Scientist: How does a helix grip a surface where greasy side chains and small alanines lie among long, positively charged arginines? That is the problem posed by this site on ribonuclease VapC from Gemmatimonadota.

The target sequence is MPGELFVDTSAWYPILDQKNPAHDAVVGPYRALLGQRRRLVTTNLVVVESHALLLRREGRRTALAALRGIDRSTDVVVHSTRELEVAARRDWLERYADQDLSLTDAVSFAVMRQRGIEEALTLDHHFAIAGFRVLPA

The starting minibinder, 78 residues long, is SDDEEEAEELLRQMRYFAKKLRRLYRELAEQKRKFRKAKEEGDEEGAERAQAFINFIEMFIAIAKANFENALDRYEAL

Predicted starting complex, target first:
């Protein structure tokens, strides 16, 4: 699937947290990608993680607005399956034993590999360690 | 006092989000004009790009409103 871009929790949260001093720096690359008409891909695990973080830190009203915004902005939400989680454990969690990878990260990597997605919008260095190109650079 | 400091911070947040909302509504109006012009000219790529920016700006408007309302609620509870 050429042209797809994966969006991680560590990008969603600063994009959606308008009080964050780094907000404008993260939003700039995102706006540029919208101009390129890239298809945005995430997972249900990333959506759940992002909503839970915003609910805890910003409250119900903001978290609900953010959830709706992710839904309108995302072209594909890949739902985790048993197959994806087995692949994530085998190919990432077990192989990168010296890294503190979450299951959410490992499923993201499995999704990216299965879909041929080479780039992620993320602030999480684990994406680069896993061999993916990280935006912003 | 702590209440006075919190009240000042909440008023700063309300002013910040009010300014952000004014900017976002101006940006929204601009993108809606671009969308209409692209549709009139048959520029499908331009229309799709403008629609993507509209969705993006509307998301930020909704969140800025929520943040303003949260700050207002906390201010009124002091």
């Amino acid at each position: 699937m050429p042209g797809e871009l994966f969006v991680d929790t560590s990008a969603w949260y600063p994009i959606l947290d308008q009080k964050n001093p780094a907000h404008d720096a993260v939003v700039g690359p995102y706006r540029a990608l919208l101009g390129q008409r890239r298809r945005l891909v995430t997972t249900n695990l990333v959506v759940v993680e992002s909503h839970a973080l915003l609910l805890r830190r910003e409250g119900r009203r903001t978290a609900l607005a953010a959830l709706r915004g992710i839904d309108r902005s995302t072209d594909v939400v890949v739902h985790s399956t048993r197959e994806l989680e087995v692949a994530a454990r085998r190919d990432w969690l077990e192989r990168y034993a010296d890294q503190d990878l979450s299951l959410t990260d490992a499923v993201s990597f499995a999704v990216m590999r299965q879909r041929g997605i080479e780039e992620a919008l993320t602030l999480d260095h684990h994406f680069a360690i896993a061999g993916f190109r990280v935006l912003p650079a | 006092s702590d209440d006075e400091e919190e009240a000042e911070e909440l008023l700063r947040q309300m002013r910040y989000f009010a300014k952000k909302l004014r900017r976002l509504y101006r940006e929204l109006a601009e993108q809606k004009r671009k969308f209409r012009k692209a549709k009139e000219e048959g520029d499908e790529e331009g229309a799709e790009r403008a629609q993507a920016f509209i969705n993006f700006i509307e998301m930020f408007i909704a969140i800025a409103k929520a943040n303003f309302e949260n700050a207002l609620d906390r201010y009124e509870a002091l």

Colleague: Its second helix supplies most of the contacts, with some help from the first. All structures and binding outcomes here are computed, and none is measured.

Scientist: Would Q13M, I63T and A64L be a gain or a loss for binding?

Colleague: A predicted loss. Binder Gln13, in the first helix, only grazes target Lys19. In the second, Ile63 nestles against target Leu16, Gln18, Ala65 and Ala66, and Ala64's backbone hydrogen-bonds to Gln18. The variant has no reliable pose; threonine may fill that nonpolar patch poorly.

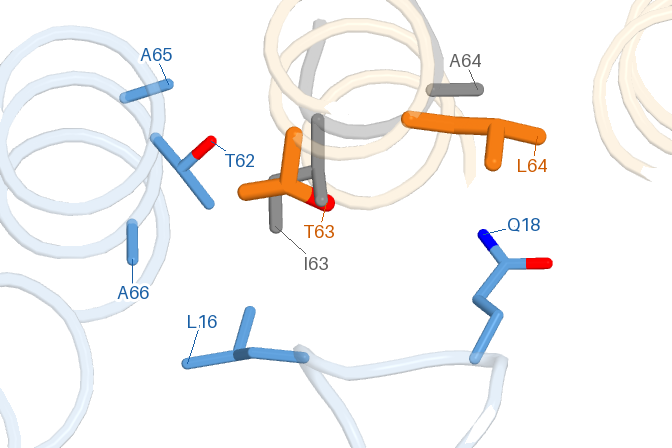
I63T and A64L near target Leu16, Gln18 and Ala66, with old side chains gray, new ones orange and target residues blue. Dashes in these pictures mark polar contacts in a single prediction; the text counts only contacts that most of the models share.

Scientist: If the M59Y, I63Y variant were built, would it beat the running best?

Colleague: Probably not; it would fall far short. Binder Met59 lies against target Leu16 and Gly69, a turn from Ile63. No dependable placement emerges, perhaps because two rings are too bulky there.

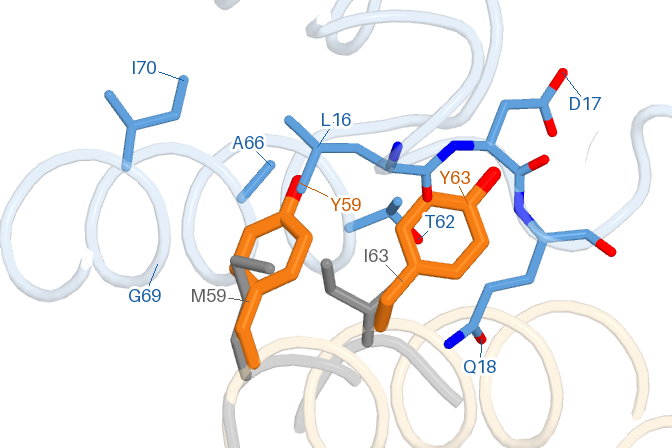
M59Y and I63Y laid onto the earlier pose, near target Leu16, Ala66 and Gly69.

Scientist: Tell me what E48Q, E69H and N70K do to affinity.

Colleague: They lower it sharply in the prediction. Binder Glu48 and Glu69 form salt bridges with target Arg37 and Arg61, while Asn70 hydrogen-bonds to target Arg61, Thr62 and the Glu58 backbone. The pose becomes uncertain. Removing two acids and adding lysine plausibly clashes with the site's positive charge.

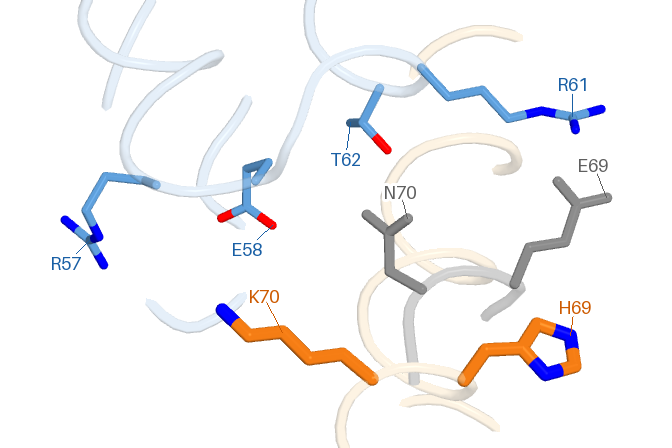
N70K and E69H near target Glu58, Arg61 and Thr62.

Scientist: Does the R49V variant bind more tightly than the running best?

Colleague: No, predicted binding is weaker. Binder Arg49, early in the second helix, rests on target Gly35. With valine the binder has no trustworthy position, and that small contact hardly explains why.

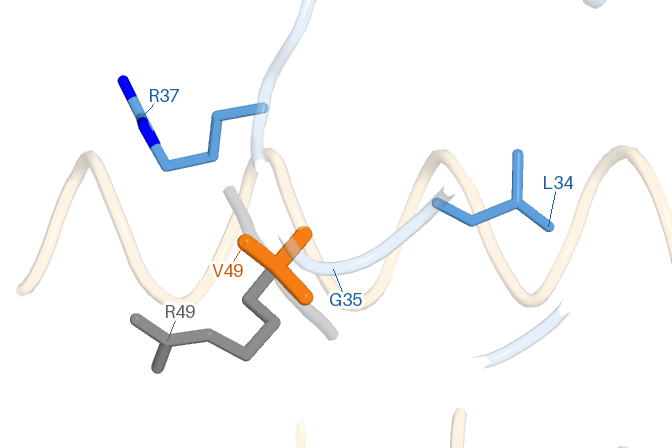
R49V near target Leu34, Gly35 and Arg37.

Scientist: Do F53M, A64R and N70Q strengthen binding?

Colleague: No, it is expected to weaken. Binder Phe53 covers target Arg31, Leu34 and Gly35. Methionine lacks its flat face, arginine crowds the position by target Gln18, and glutamine may overreach Asn70's partners. Any of these could explain the unsettled pose.

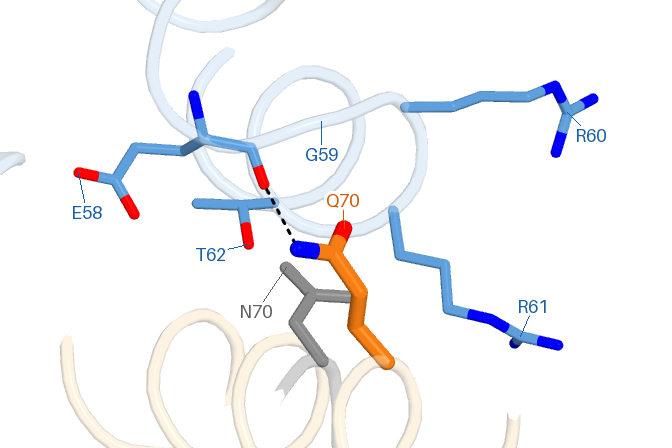
N70Q near target Glu58, Arg61 and Thr62.

Scientist: Are F56Y, E58Y and I63Y a gain or a loss?

Colleague: A large predicted loss. Binder Phe56 sits among target Val27, Tyr30, Arg31 and Leu34, while binder Glu58 just brushes target Arg72. No clear docking results. A buried hydroxyl at 56 could be costly, as could the ring at 63.

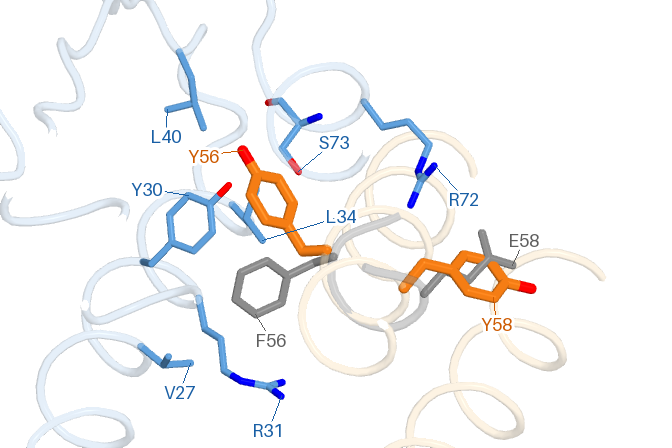
F56Y and E58Y laid onto the earlier pose, near target Tyr30, Leu34 and Arg72.

Scientist: Would a variant with F53W and N70Y beat the running best?

Colleague: Probably not; it would trail badly. The model cannot place it with confidence. Tryptophan may be oversized against target Gly35, and tyrosine is unlikely to reproduce binder Asn70's compact hydrogen bonding.

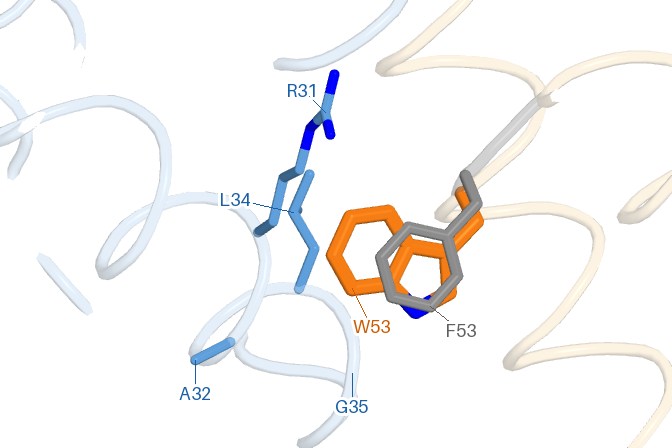
F53W near target Arg31, Leu34 and Gly35.

Scientist: What do E45A, R49V and E69L do to affinity?

Colleague: They raise the predicted affinity, and all three carry forward. Binder Ala45 keeps the contact with target Arg37, and Val49 now leans on that arginine instead of Gly35. Leu69 gives up the salt bridge to target Arg61 but still lies along it, adding a backbone hydrogen bond. Binder Glu58 also pairs with target Arg72. Arginine's hydrocarbon stem can suit nonpolar neighbours, but R49V alone loses, so its companions evidently matter.

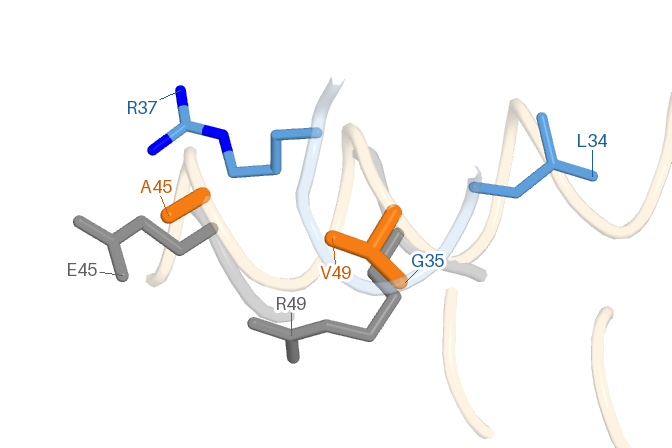
R49V and E45A near target Gly35 and Arg37.

Scientist: With N55E, I63E and L69A, is binding tighter than in the new running best?

Colleague: No, it is computed to be far weaker, with no credible pose. Binder Asn55 only skims target Arg72 and Ser73. The likelier costs are burying a charge beside target Leu16 and shortening the side chain along Arg61.

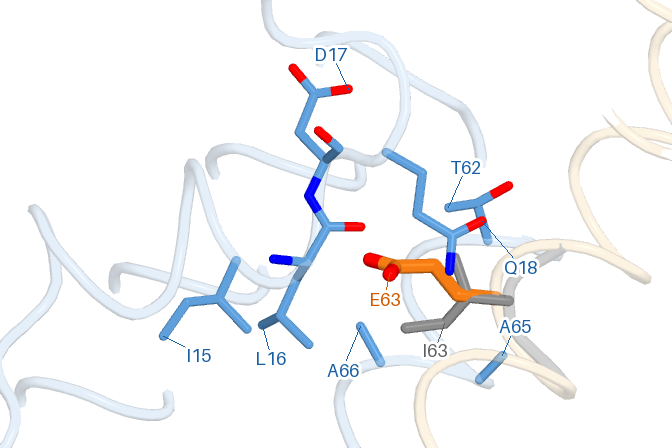
I63E laid onto the earlier pose, near target Leu16, Ala65 and Ala66.

Scientist: Do A52S and A62D strengthen binding?

Colleague: No, predicted binding stays about the same, so neither is kept. Binder position 52 grazes target Leu34 either way. Position 62 goes from brushing target Ala65 to a salt bridge with Arg72, which binder Asn55 now touches too. Water may compete away the benefit of such a pair.

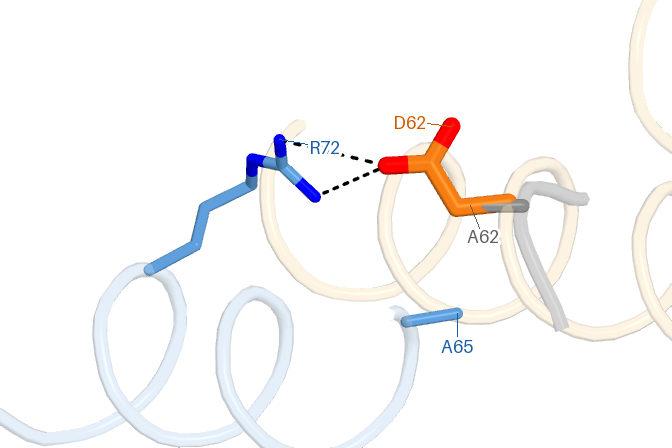
A62D near target Ala65 and Arg72.

Scientist: Would F60E be a gain or a loss?

Colleague: A large predicted gain, and it joins the running best. Binder Phe60, midway along the second helix, contacts target Ile15, His23 and Val27. Glutamate drops those contacts, keeps the backbone hydrogen bond to target Gln18 and forms a salt bridge with Arg31. Binder Phe56 now reaches target Ile15, and Asn67 bonds to Gln18. Removing the ring may let its neighbours seat better.

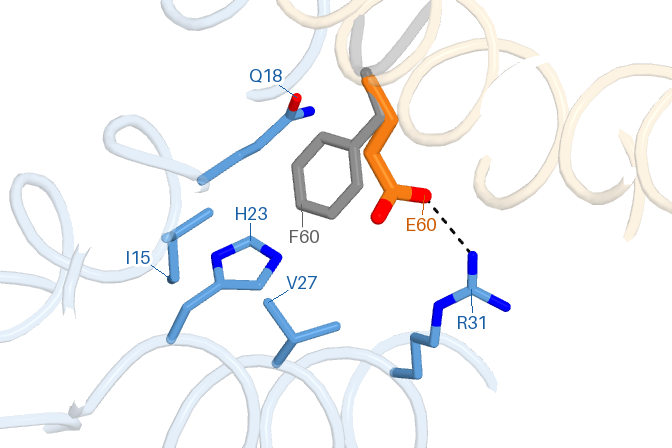
F60E near target Ile15, Gln18, Val27 and Arg31.

Scientist: Would an L21I variant beat the running best?

Colleague: Probably not; they would be even, so leucine stays. Binder position 21, in the first helix, makes no lasting target contact with either side chain.

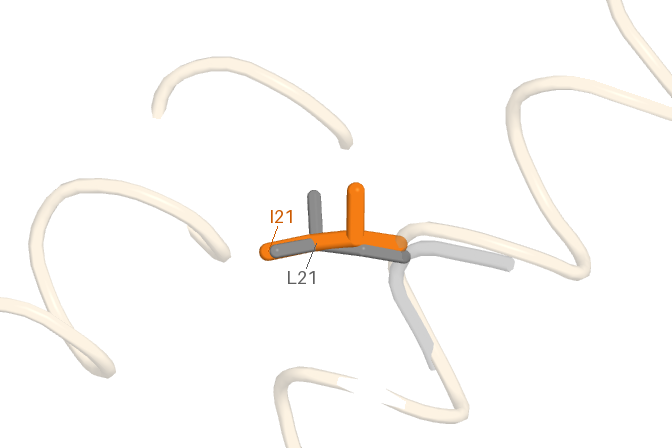
L21I, with no target residue close enough to be drawn.

Scientist: Tell me what A52P and I63H do to affinity.

Colleague: They lower it greatly in the model. Binder Pro52 presses closer to target Leu34, and His63 hydrogen-bonds to the Leu16 backbone while touching Thr62 and Ala66. But binder Ala45 loses target Arg37, Phe53 loses Arg31, and Asn67 loses its bond to Thr62. Proline may distort the helix, and histidine may fit less snugly than isoleucine.

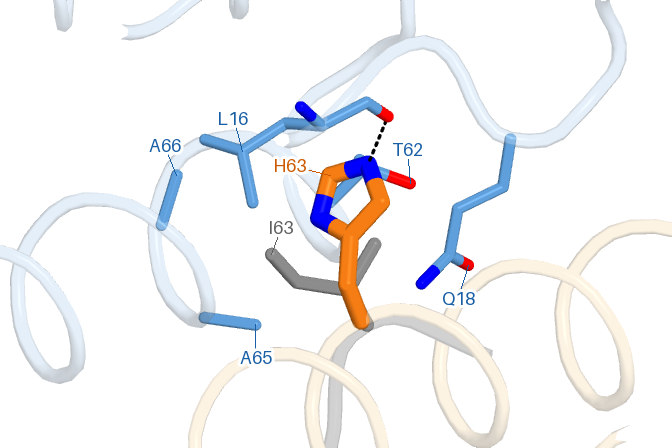
I63H near target Leu16, Thr62 and Ala66.

Scientist: Does the variant with A52S and I57L bind more tightly?

Colleague: Yes, it is predicted to, and both changes are kept. Binder positions 52 and 57 barely reach target Leu34 and Arg31, respectively, before or after, so contacts don't explain it. Leucine favors helices more than isoleucine does, which might contribute.

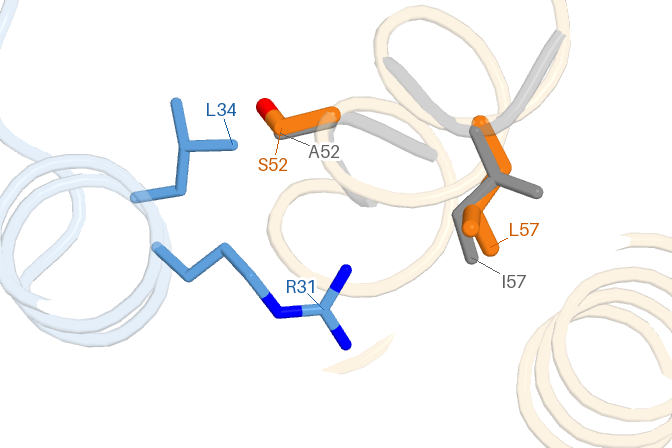
A52S and I57L near target Arg31 and Leu34.

Scientist: Do M59I and E60D strengthen binding?

Colleague: No, predicted binding gets much weaker. Binder Ile59 keeps target Gly69 but loses Leu16. Asp60 adds a hydrogen bond to target Gln18, yet binder Gln13 loses its bond to Lys19 and Phe53 leaves Gly35. Both replacements have less reach and suit helices less well, which may loosen the fit.

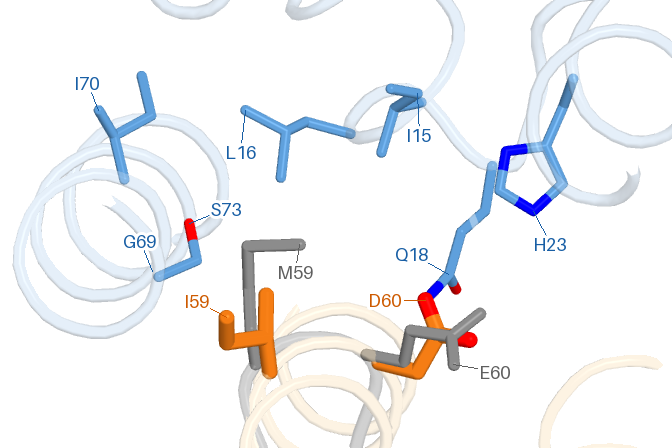
M59I and E60D near target Leu16, Gln18 and Gly69.

Scientist: Are E48L, F53A and E58Q a gain or a loss?

Colleague: A predicted loss. Binder Leu48 cannot keep the salt bridge to target Arg37, Ala53 vacates the ring's patch, and Gln58 scarcely meets target Arg72. Binder Asn55 also loses its bond to Arg72, and binder Arg23 ends up near the like-charged target Arg31. The cost may be shared among these.

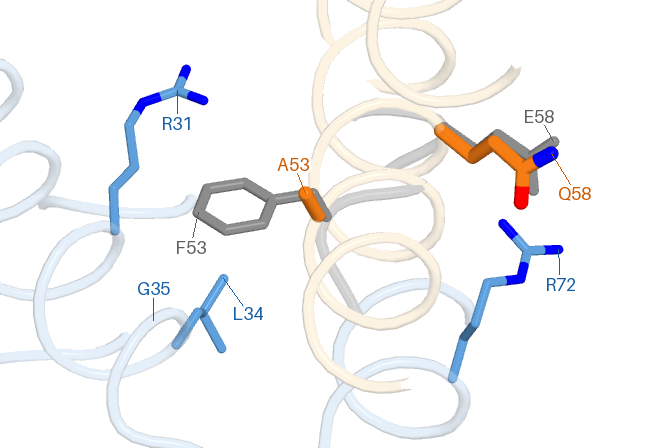
F53A and E58Q near target Arg31, Leu34 and Arg72.

Scientist: Would F56W with M59A beat the running best?

Colleague: Probably not; it would fall well short. Binder Trp56 gains target Leu16 but loses Val27 and Arg31, while Ala59 retains only Gly69. The binder shifts, shedding contacts with target Lys19, Arg37 and Thr62. A bigger ring apparently cannot make up for a smaller neighbour.

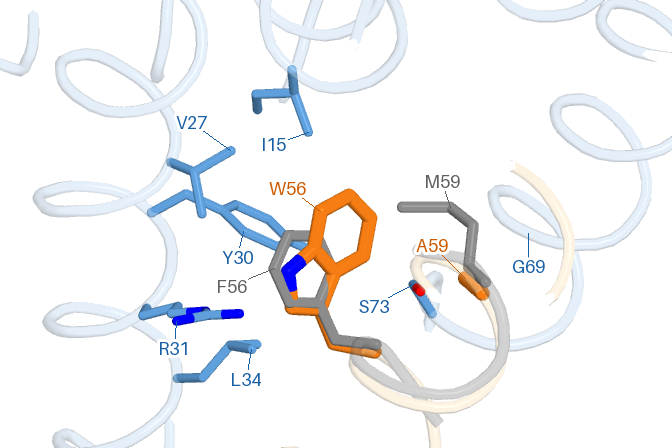
F56W and M59A near target Val27, Tyr30, Leu34 and Gly69.

Scientist: What do S52F, A62W and N70W do to affinity?

Colleague: They lower it steeply in the prediction, leaving no convincing pose. Binder Ser52 and Ala62 only skirt target Leu34 and Ala65, but may lack room for rings. Tryptophan also removes the amide that binder Asn70 offers target Glu58, Arg61 and Thr62.

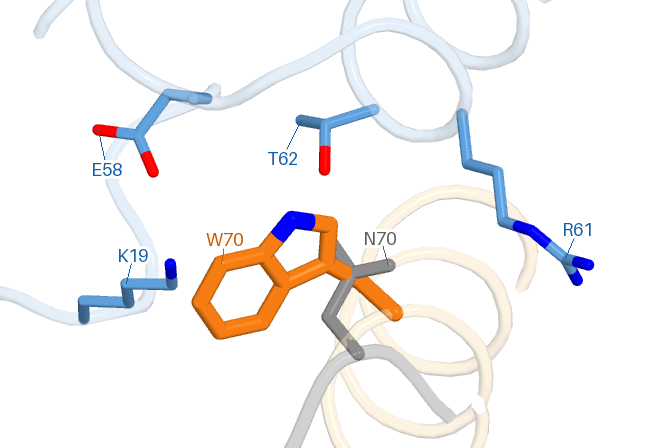
N70W near target Glu58, Arg61 and Thr62.

Scientist: Which design is best overall?

Colleague: The one carrying E45A, R49V, A52S, I57L, F60E and E69L. It has a confidently modelled interface and is predicted to bind far better than the start.

Its sequence is SDDEEEAEELLRQMRYFAKKLRRLYRELAEQKRKFRKAKEEGDEAGAEVAQSFINFLEMEIAIAKANFLNALDRYEAL

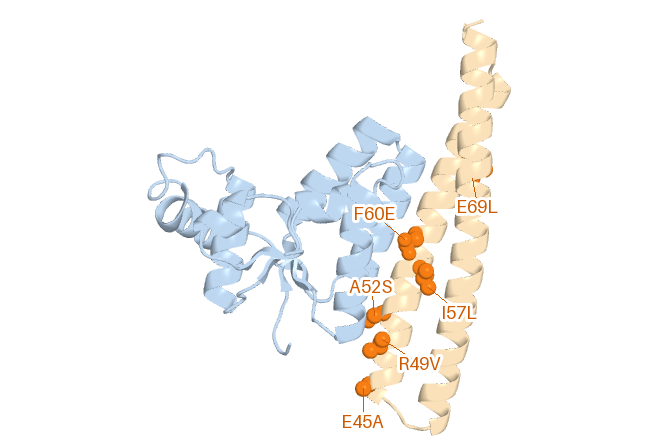
The final complex, with the target pale blue, the binder pale orange and side chains that differ from the start as orange spheres.

Scientist: So what does this target want from a binder?

Colleague: The predictions favor a nonpolar stripe of binder Phe53, Phe56, Met59 and Ile63, running from target Leu34 across Leu16 to Ala66. Beyond it, binder Asn67 and Asn70 supply compact hydrogen bonding around target Thr62. Binder Glu27, Glu48, Glu58 and Asp73 pair with target Arg31, Arg37, Arg72 and Arg61, respectively, while Ala45, Val49 and Leu69 lie along arginines. The clearest single preference is glutamate over phenylalanine at binder position 60, although its salt bridge does not persist in the final model.

The predictions disfavor larger rings along the stripe, polar replacements at 63, proline at 52 and longer side chains at 70. Those changes all come in groups, so each warning is an inference.